Scientist: What stands out at this site on acylphosphatase from Thermoprotei?

Colleague: An arginine on a loop, surrounded by acidic side chains from a 94-residue minibinder. The structures and binding changes here are all computed predictions, with no laboratory measurement behind them.

Scientist: The target sequence is MLKGCIFISEASEKHLGRVVIRVRGIVQRVGFRYWIYKHAKKRSLAGFVKSEPDGSLLIVAEGPKKDLEYLIEVSREGPPSAVVEDIEVRWEDYKGEFQEFKIAF

The starting binder is HHIVEHDVNVEVRVKEKNGVLEADVEVSLPDEIELDFDDIQEGLTFVGGKINVDPNLAQRLKAQFKNLDAKVSVQRLSPNEVLIRMRIRVKKLQ

A model of the two together, with the target as the first chain:
Amino acid sequence: MLKGCIFISEASEKHLGRVVIRVRGIVQRVGFRYWIYKHAKKRSLAGFVKSEPDGSLLIVAEGPKKDLEYLIEVSREGPPSAVVEDIEVRWEDYKGEFQEFKIAF
Amino acid sequence: HHIVEHDVNVEVRVKEKNGVLEADVEVSLPDEIELDFDDIQEGLTFVGGKINVDPNLAQRLKAQFKNLDAKVSVQRLSPNEVLIRMRIRVKKLQ
Repeated sequence: MLKGCIFISEASEKHLGRVVIRVRGIVQRVGFRYWIYKHAKKRSLAGFVKSEPDGSLLIVAEGPKKDLEYLIEVSREGPPSAVVEDIEVRWEDYKGEFQEFKIAF
Repeated sequence: HHIVEHDVNVEVRVKEKNGVLEADVEVSLPDEIELDFDDIQEGLTFVGGKINVDPNLAQRLKAQFKNLDAKVSVQRLSPNEVLIRMRIRVKKLQ
């Protein structure tokens, strides 16, 4: 009950993380946001993916660290039409900022 | 060899939240298609308290599937919500 809720919450938060990913290359107008969205939803990650004015993609995601590692790897790959030239990854402490994963404009 | 045709149905829901537009894909996340959200982003603006829909948005989305039989509809459900429905006929070689 309360003890169980506290235990589950604490264990989940230690297991949880947050990642900020920036992807550069031929990464806009190639279906990349949908590619990221699909993989994030399949892993029940929360956050967003957004195309930036400088031509890059920004991904901010929260969830289990293993699933975030997976999201990083699919971001390195990209959809068939993309050419990923550079990826920056910054790990952060879990904040619980997001309830679901969205494509942001 | 046989060509098998399937309908893929995609629904994209775009909502306004704090002046920003965000999108979800509401019906199965099909692996058979690629969808580029830049046309959606360019075709929707939030001005005057409502989402404004470029009248050419449906045709621009249909053009992403120019080698396929695709039907696209765009419906503003409320001032801050738009629903895009797409049916795409895809072919697979058996």

What does A23I, in the binder's second strand, do?

Colleague: Predicted affinity decreases sharply. Ala23 makes a backbone hydrogen bond with target Ile103, whereas the mutant has no reliable docked structure. A branched side chain may be too bulky where the strands pair.

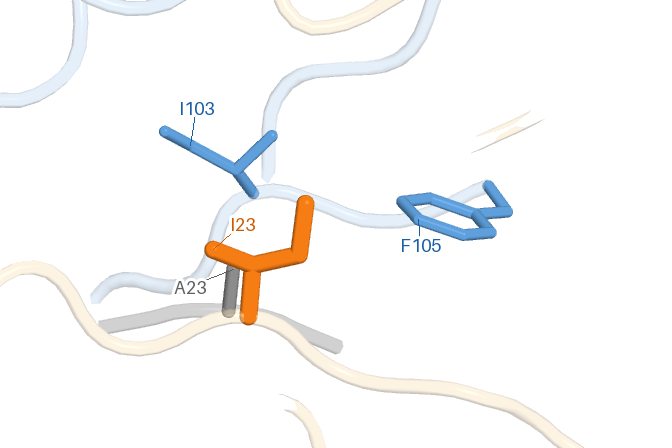
A23I beside target Ile103 and Phe105, with the old side chain gray, the new one orange and target residues blue. Here and below, any dashes link polar atoms that lie close in one sampled model; some don't hold up in repeat predictions, and the text doesn't count them.

Scientist: And Q41R, in the binder's first helix?

Colleague: It is a far poorer predicted binder than the starting design. Gln41 hydrogen-bonds to target Arg33 and rests against Phe105. With arginine the binder's placement becomes uncertain, plausibly because positive charge now faces positive charge.

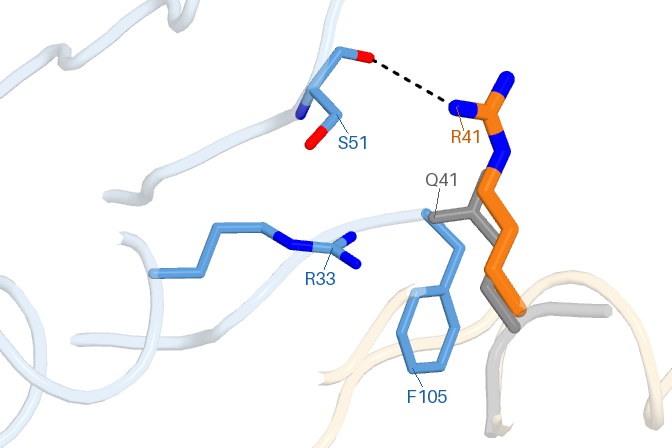
Q41R with target Arg33, Ser51 and Phe105.

Scientist: What about E42L, next door?

Colleague: That scores far below the start. Glu42 forms a salt bridge with that loop arginine, target Arg29, while leucine makes no lasting contact. Binder Asp38 picks up a bridge to Arg29, but Asp36 loses its hydrogen bonds to the target backbone at Val30 and Gly31.

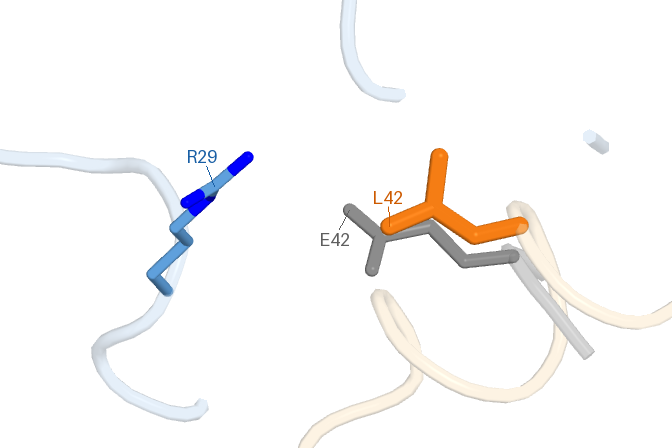
E42L with target Arg29.

Scientist: How does E42Y compare with the start?

Colleague: Predicted affinity falls steeply. Tyrosine does lie against target Arg29, but it cannot form a salt bridge, and binder Asp38 and Asp36 change as they do with leucine. Touching the arginine seems no substitute for pairing with its charge.

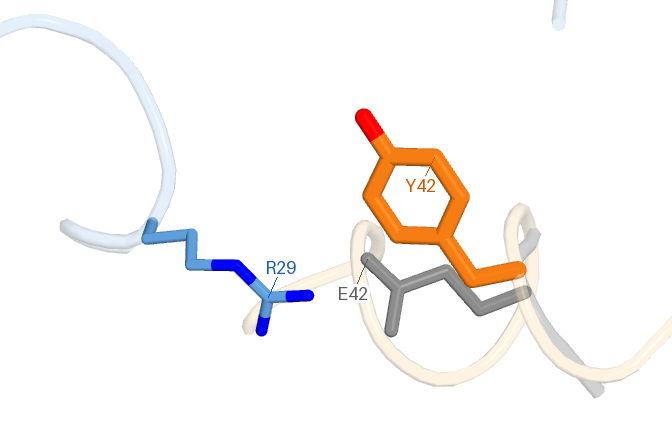
E42Y with target Arg29.

Scientist: What happens with D38N, in the same helix?

Colleague: The mutant is a poorer predicted binder. Asparagine still contacts target Arg29 and hydrogen-bonds to its backbone, but aspartate's salt bridge with Arg33 is gone. The side chains are nearly the same shape, which points to charge as the cause.

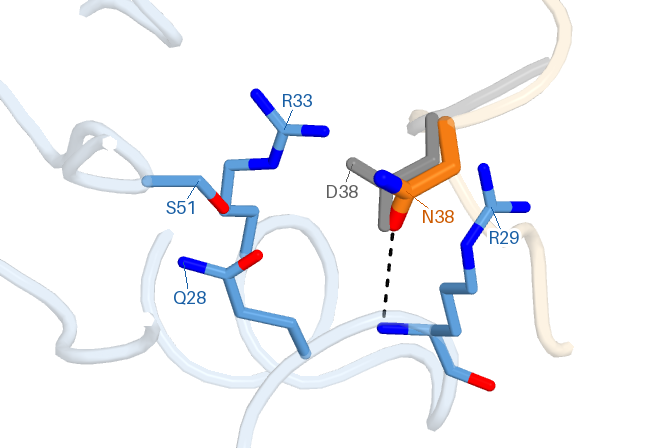
D38N with target Gln28, Arg29, Arg33 and Ser51.

Scientist: And E22P, in the second strand?

Colleague: It scores below the start. Glu22 lies against target Lys102, whereas proline touches Phe105. On either side, binder Leu21 and Ala23 lose their backbone hydrogen bonds to Phe105 and Ile103. Proline has a constrained backbone and no amide hydrogen, so it probably distorts the strand pairing.

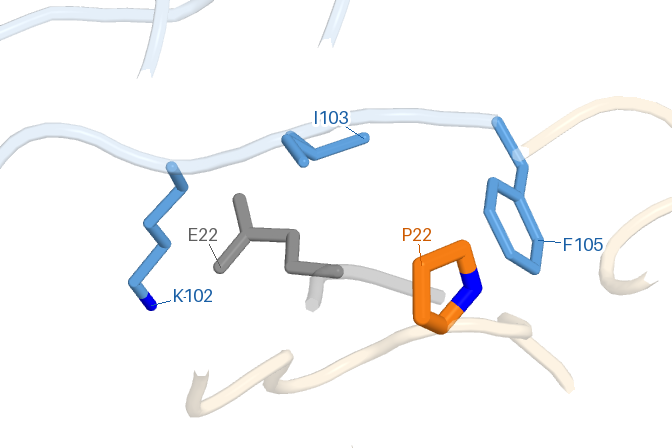
E22P with target Lys102, Ile103 and Phe105.

Scientist: What does Q41E do?

Colleague: Predicted affinity increases, and this mutant becomes the running best. Glutamine's hydrogen bond to target Arg33 becomes a salt bridge, and the contact with Phe105 stays. Adding a complementary charge without changing shape apparently outweighs the loss of binder Asp36's hydrogen bond to target Val30.

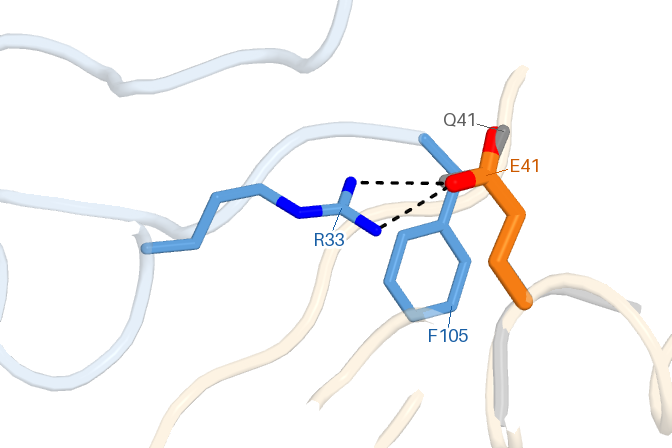
Q41E with target Arg33 and Phe105.

Scientist: Building on that, what about R76Q in the fifth strand?

Colleague: It scores about level with the running best, so it is not kept. Neither arginine nor glutamine stays in contact with the target here. Some contacts shift elsewhere, with binder Val27 replacing Val25 against target Tyr34, to no net effect.

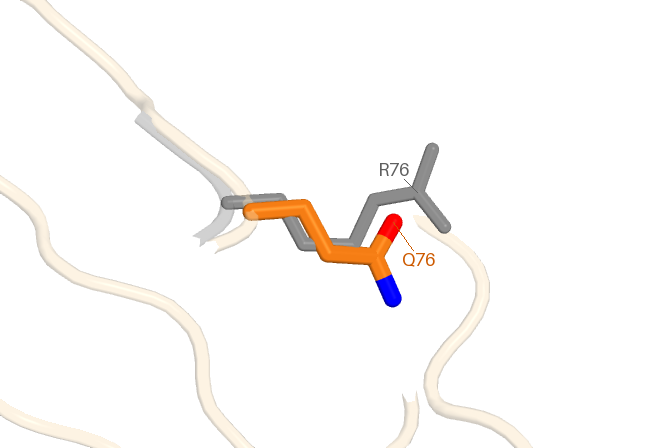
R76Q, with no target residue near enough to be drawn.

Scientist: And D36Y, in the loop before the first helix?

Colleague: It is a much poorer predicted binder. Asp36 sits against target Arg29, while tyrosine lies against Trp35, Pro79 and Pro80 instead. Binder Asp31 loses its salt bridge with target Lys38, and Leu35 leaves Tyr34. The ring seems to find new packing at the expense of the loop's existing fit.

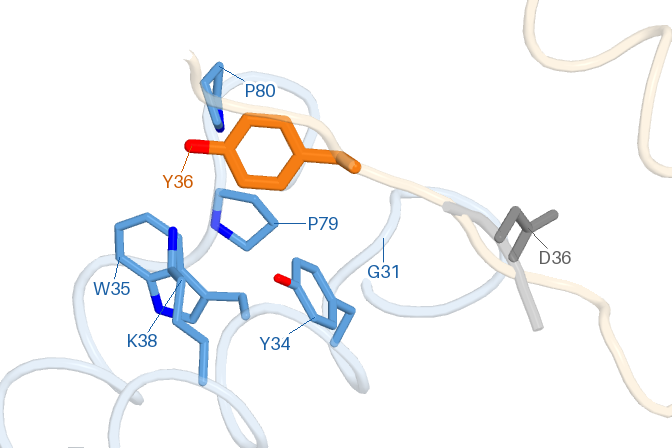
D36Y, with the old binder laid onto the new pose, beside target Gly31, Tyr34, Trp35, Lys38, Pro79 and Pro80.

Scientist: How does V25W fare, in the second strand?

Colleague: Far below the running best. Val25 nestles against target Tyr34 and Tyr37, with a hydrogen bond from its backbone to Tyr37. Tryptophan leaves no dependable model of the complex, probably because it is too large for that space.

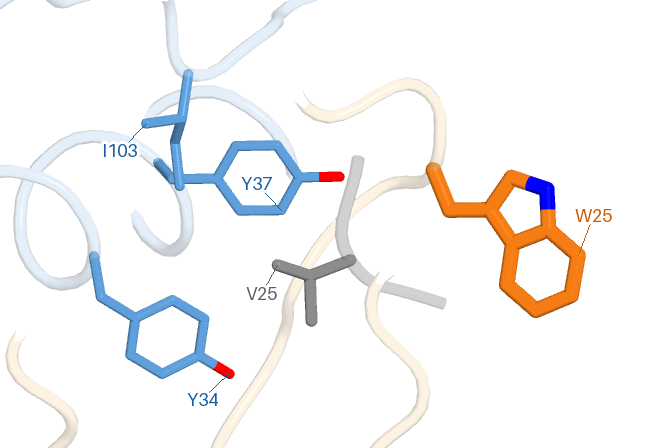
V25W, laid onto the earlier design's pose, with target Tyr34, Tyr37 and Ile103.

Scientist: What about E42D?

Colleague: Predicted affinity is essentially unchanged, and Glu42 stays. The shorter aspartate still forms the salt bridge with target Arg29. Set beside leucine and tyrosine, this suggests that charge matters more than length here.

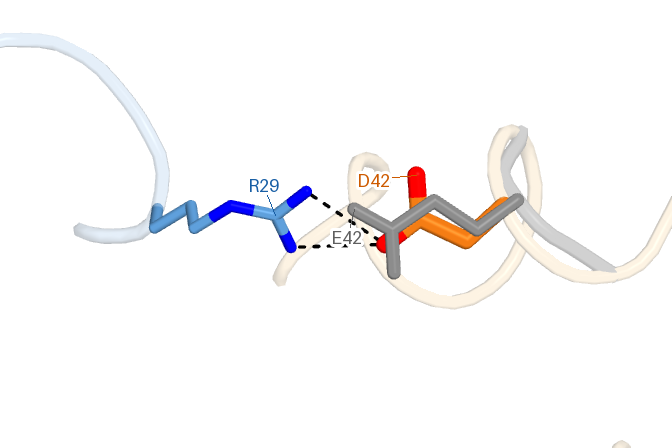
E42D with target Arg29.

Scientist: And D31P, in the binder's loop?

Colleague: Predicted affinity decreases. Aspartate forms a salt bridge with target Lys38, which proline only grazes. The lost charge pair is a likely cause, though proline may also restrict the loop's shape.

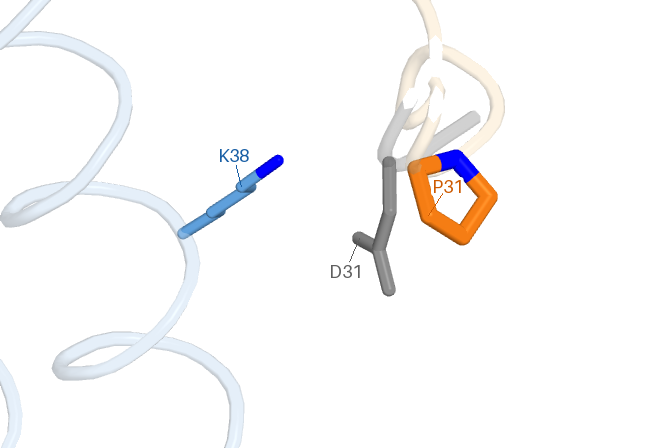
D31P with target Lys38.

Scientist: What does E41K do?

Colleague: It scores far below the running best. Glu41 pairs with target Arg33 and touches Phe105, but with lysine no convincing complex emerges. The series fits an electrostatic explanation: beside Arg33, the predictions put negative first, neutral next and positive far behind.

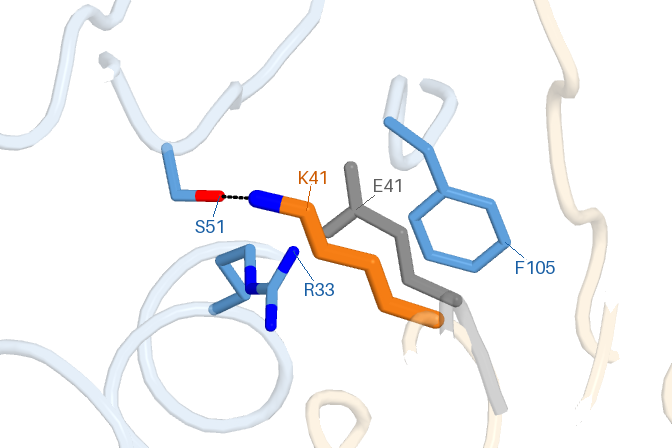
E41K with target Arg33, Ser51 and Phe105.

Scientist: How about V25T?

Colleague: This mutant is a poorer predicted binder. Threonine keeps the packing and backbone hydrogen bond with target Tyr37 but loses Tyr34. It is about valine's size, with a hydroxyl replacing a methyl, so together with tryptophan it suggests a spot for something both compact and nonpolar.

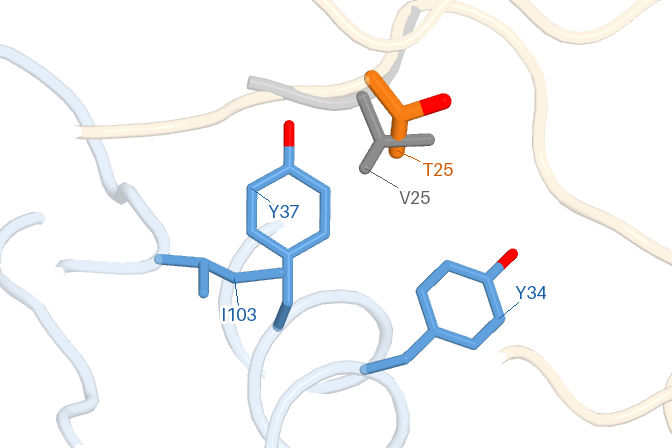
V25T with target Tyr34, Tyr37 and Ile103.

Scientist: And F37M, in the first helix?

Colleague: It scores above the running best and takes its place, with Glu41 retained. Phenylalanine contacts target Tyr34, Ile103 and Phe105. Methionine keeps Ile103 and Phe105 but trades Tyr34 for Arg33, while binder Val27 now meets Tyr34. A flexible nonpolar chain may fit better than a rigid ring, even though binder Arg60 comes near the like-charged target Arg29.

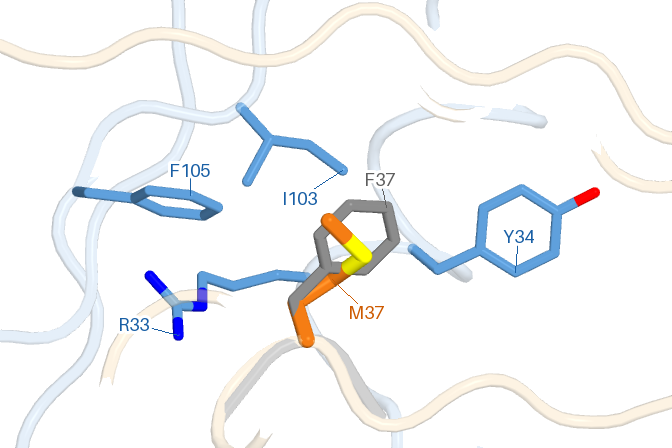
F37M with target Arg33, Tyr34, Ile103 and Phe105.

Scientist: What about E34Q, in the binder's loop?

Colleague: Predicted affinity hardly moves, so the mutation is not kept. Glu34 only brushes target Val30, Pro80 and Ser81, and glutamine only brushes Pro80. With no charged partner there, the acid seems dispensable.

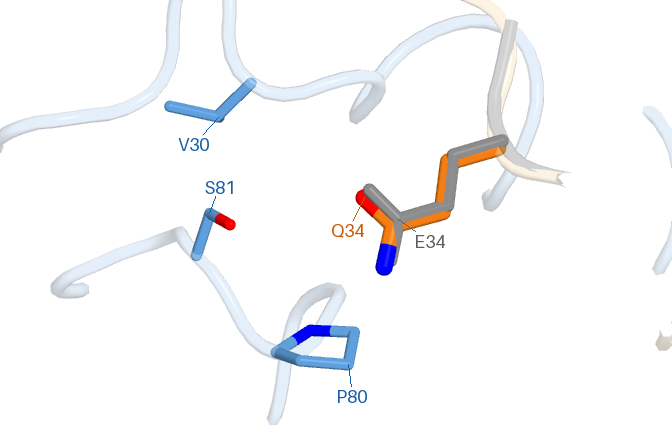
E34Q with target Val30, Pro80 and Ser81.

Scientist: Which design comes out best overall?

Colleague: The one carrying Q41E and F37M, a far better predicted binder than the start, with a confidently modelled interface. Its sequence is HHIVEHDVNVEVRVKEKNGVLEADVEVSLPDEIELDMDDIEEGLTFVGGKINVDPNLAQRLKAQFKNLDAKVSVQRLSPNEVLIRMRIRVKKLQ

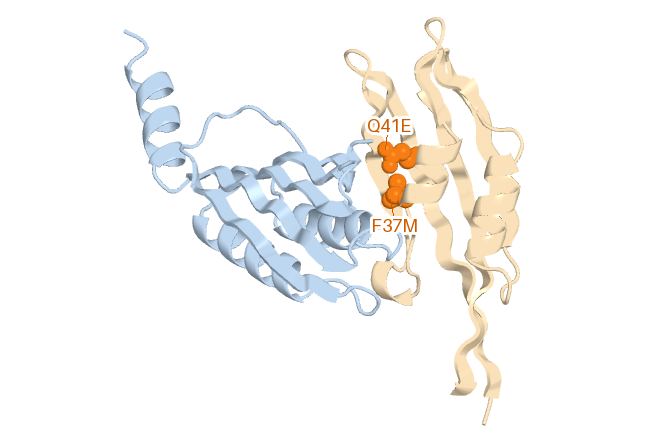
The final complex, with the target pale blue, the binder pale orange and the side chains that differ from the start as orange spheres.

Scientist: So what does this target want from a binder?

Colleague: The predictions favor acidic side chains facing its positive charges: binder positions 38 and 41 for Arg33, 42 for Arg29, and 31 for Lys38. Asp36 and Asp39 also pair with Arg29 in the final model. For packing, they favor methionine over phenylalanine at binder position 37, against target Arg33, Ile103 and Phe105, and a compact nonpolar residue at 25, against Tyr34 and Tyr37. Binder residues 21 to 23 are best left able to pair with the target backbone at Ile103 and Phe105, with a small side chain at 23.

The changes to avoid, by these predictions, are positive charge at binder position 41, loss of the acid at 38 or 42, bulk at 23, 25 or 36, a polar side chain at 25, and proline at 22 or 31.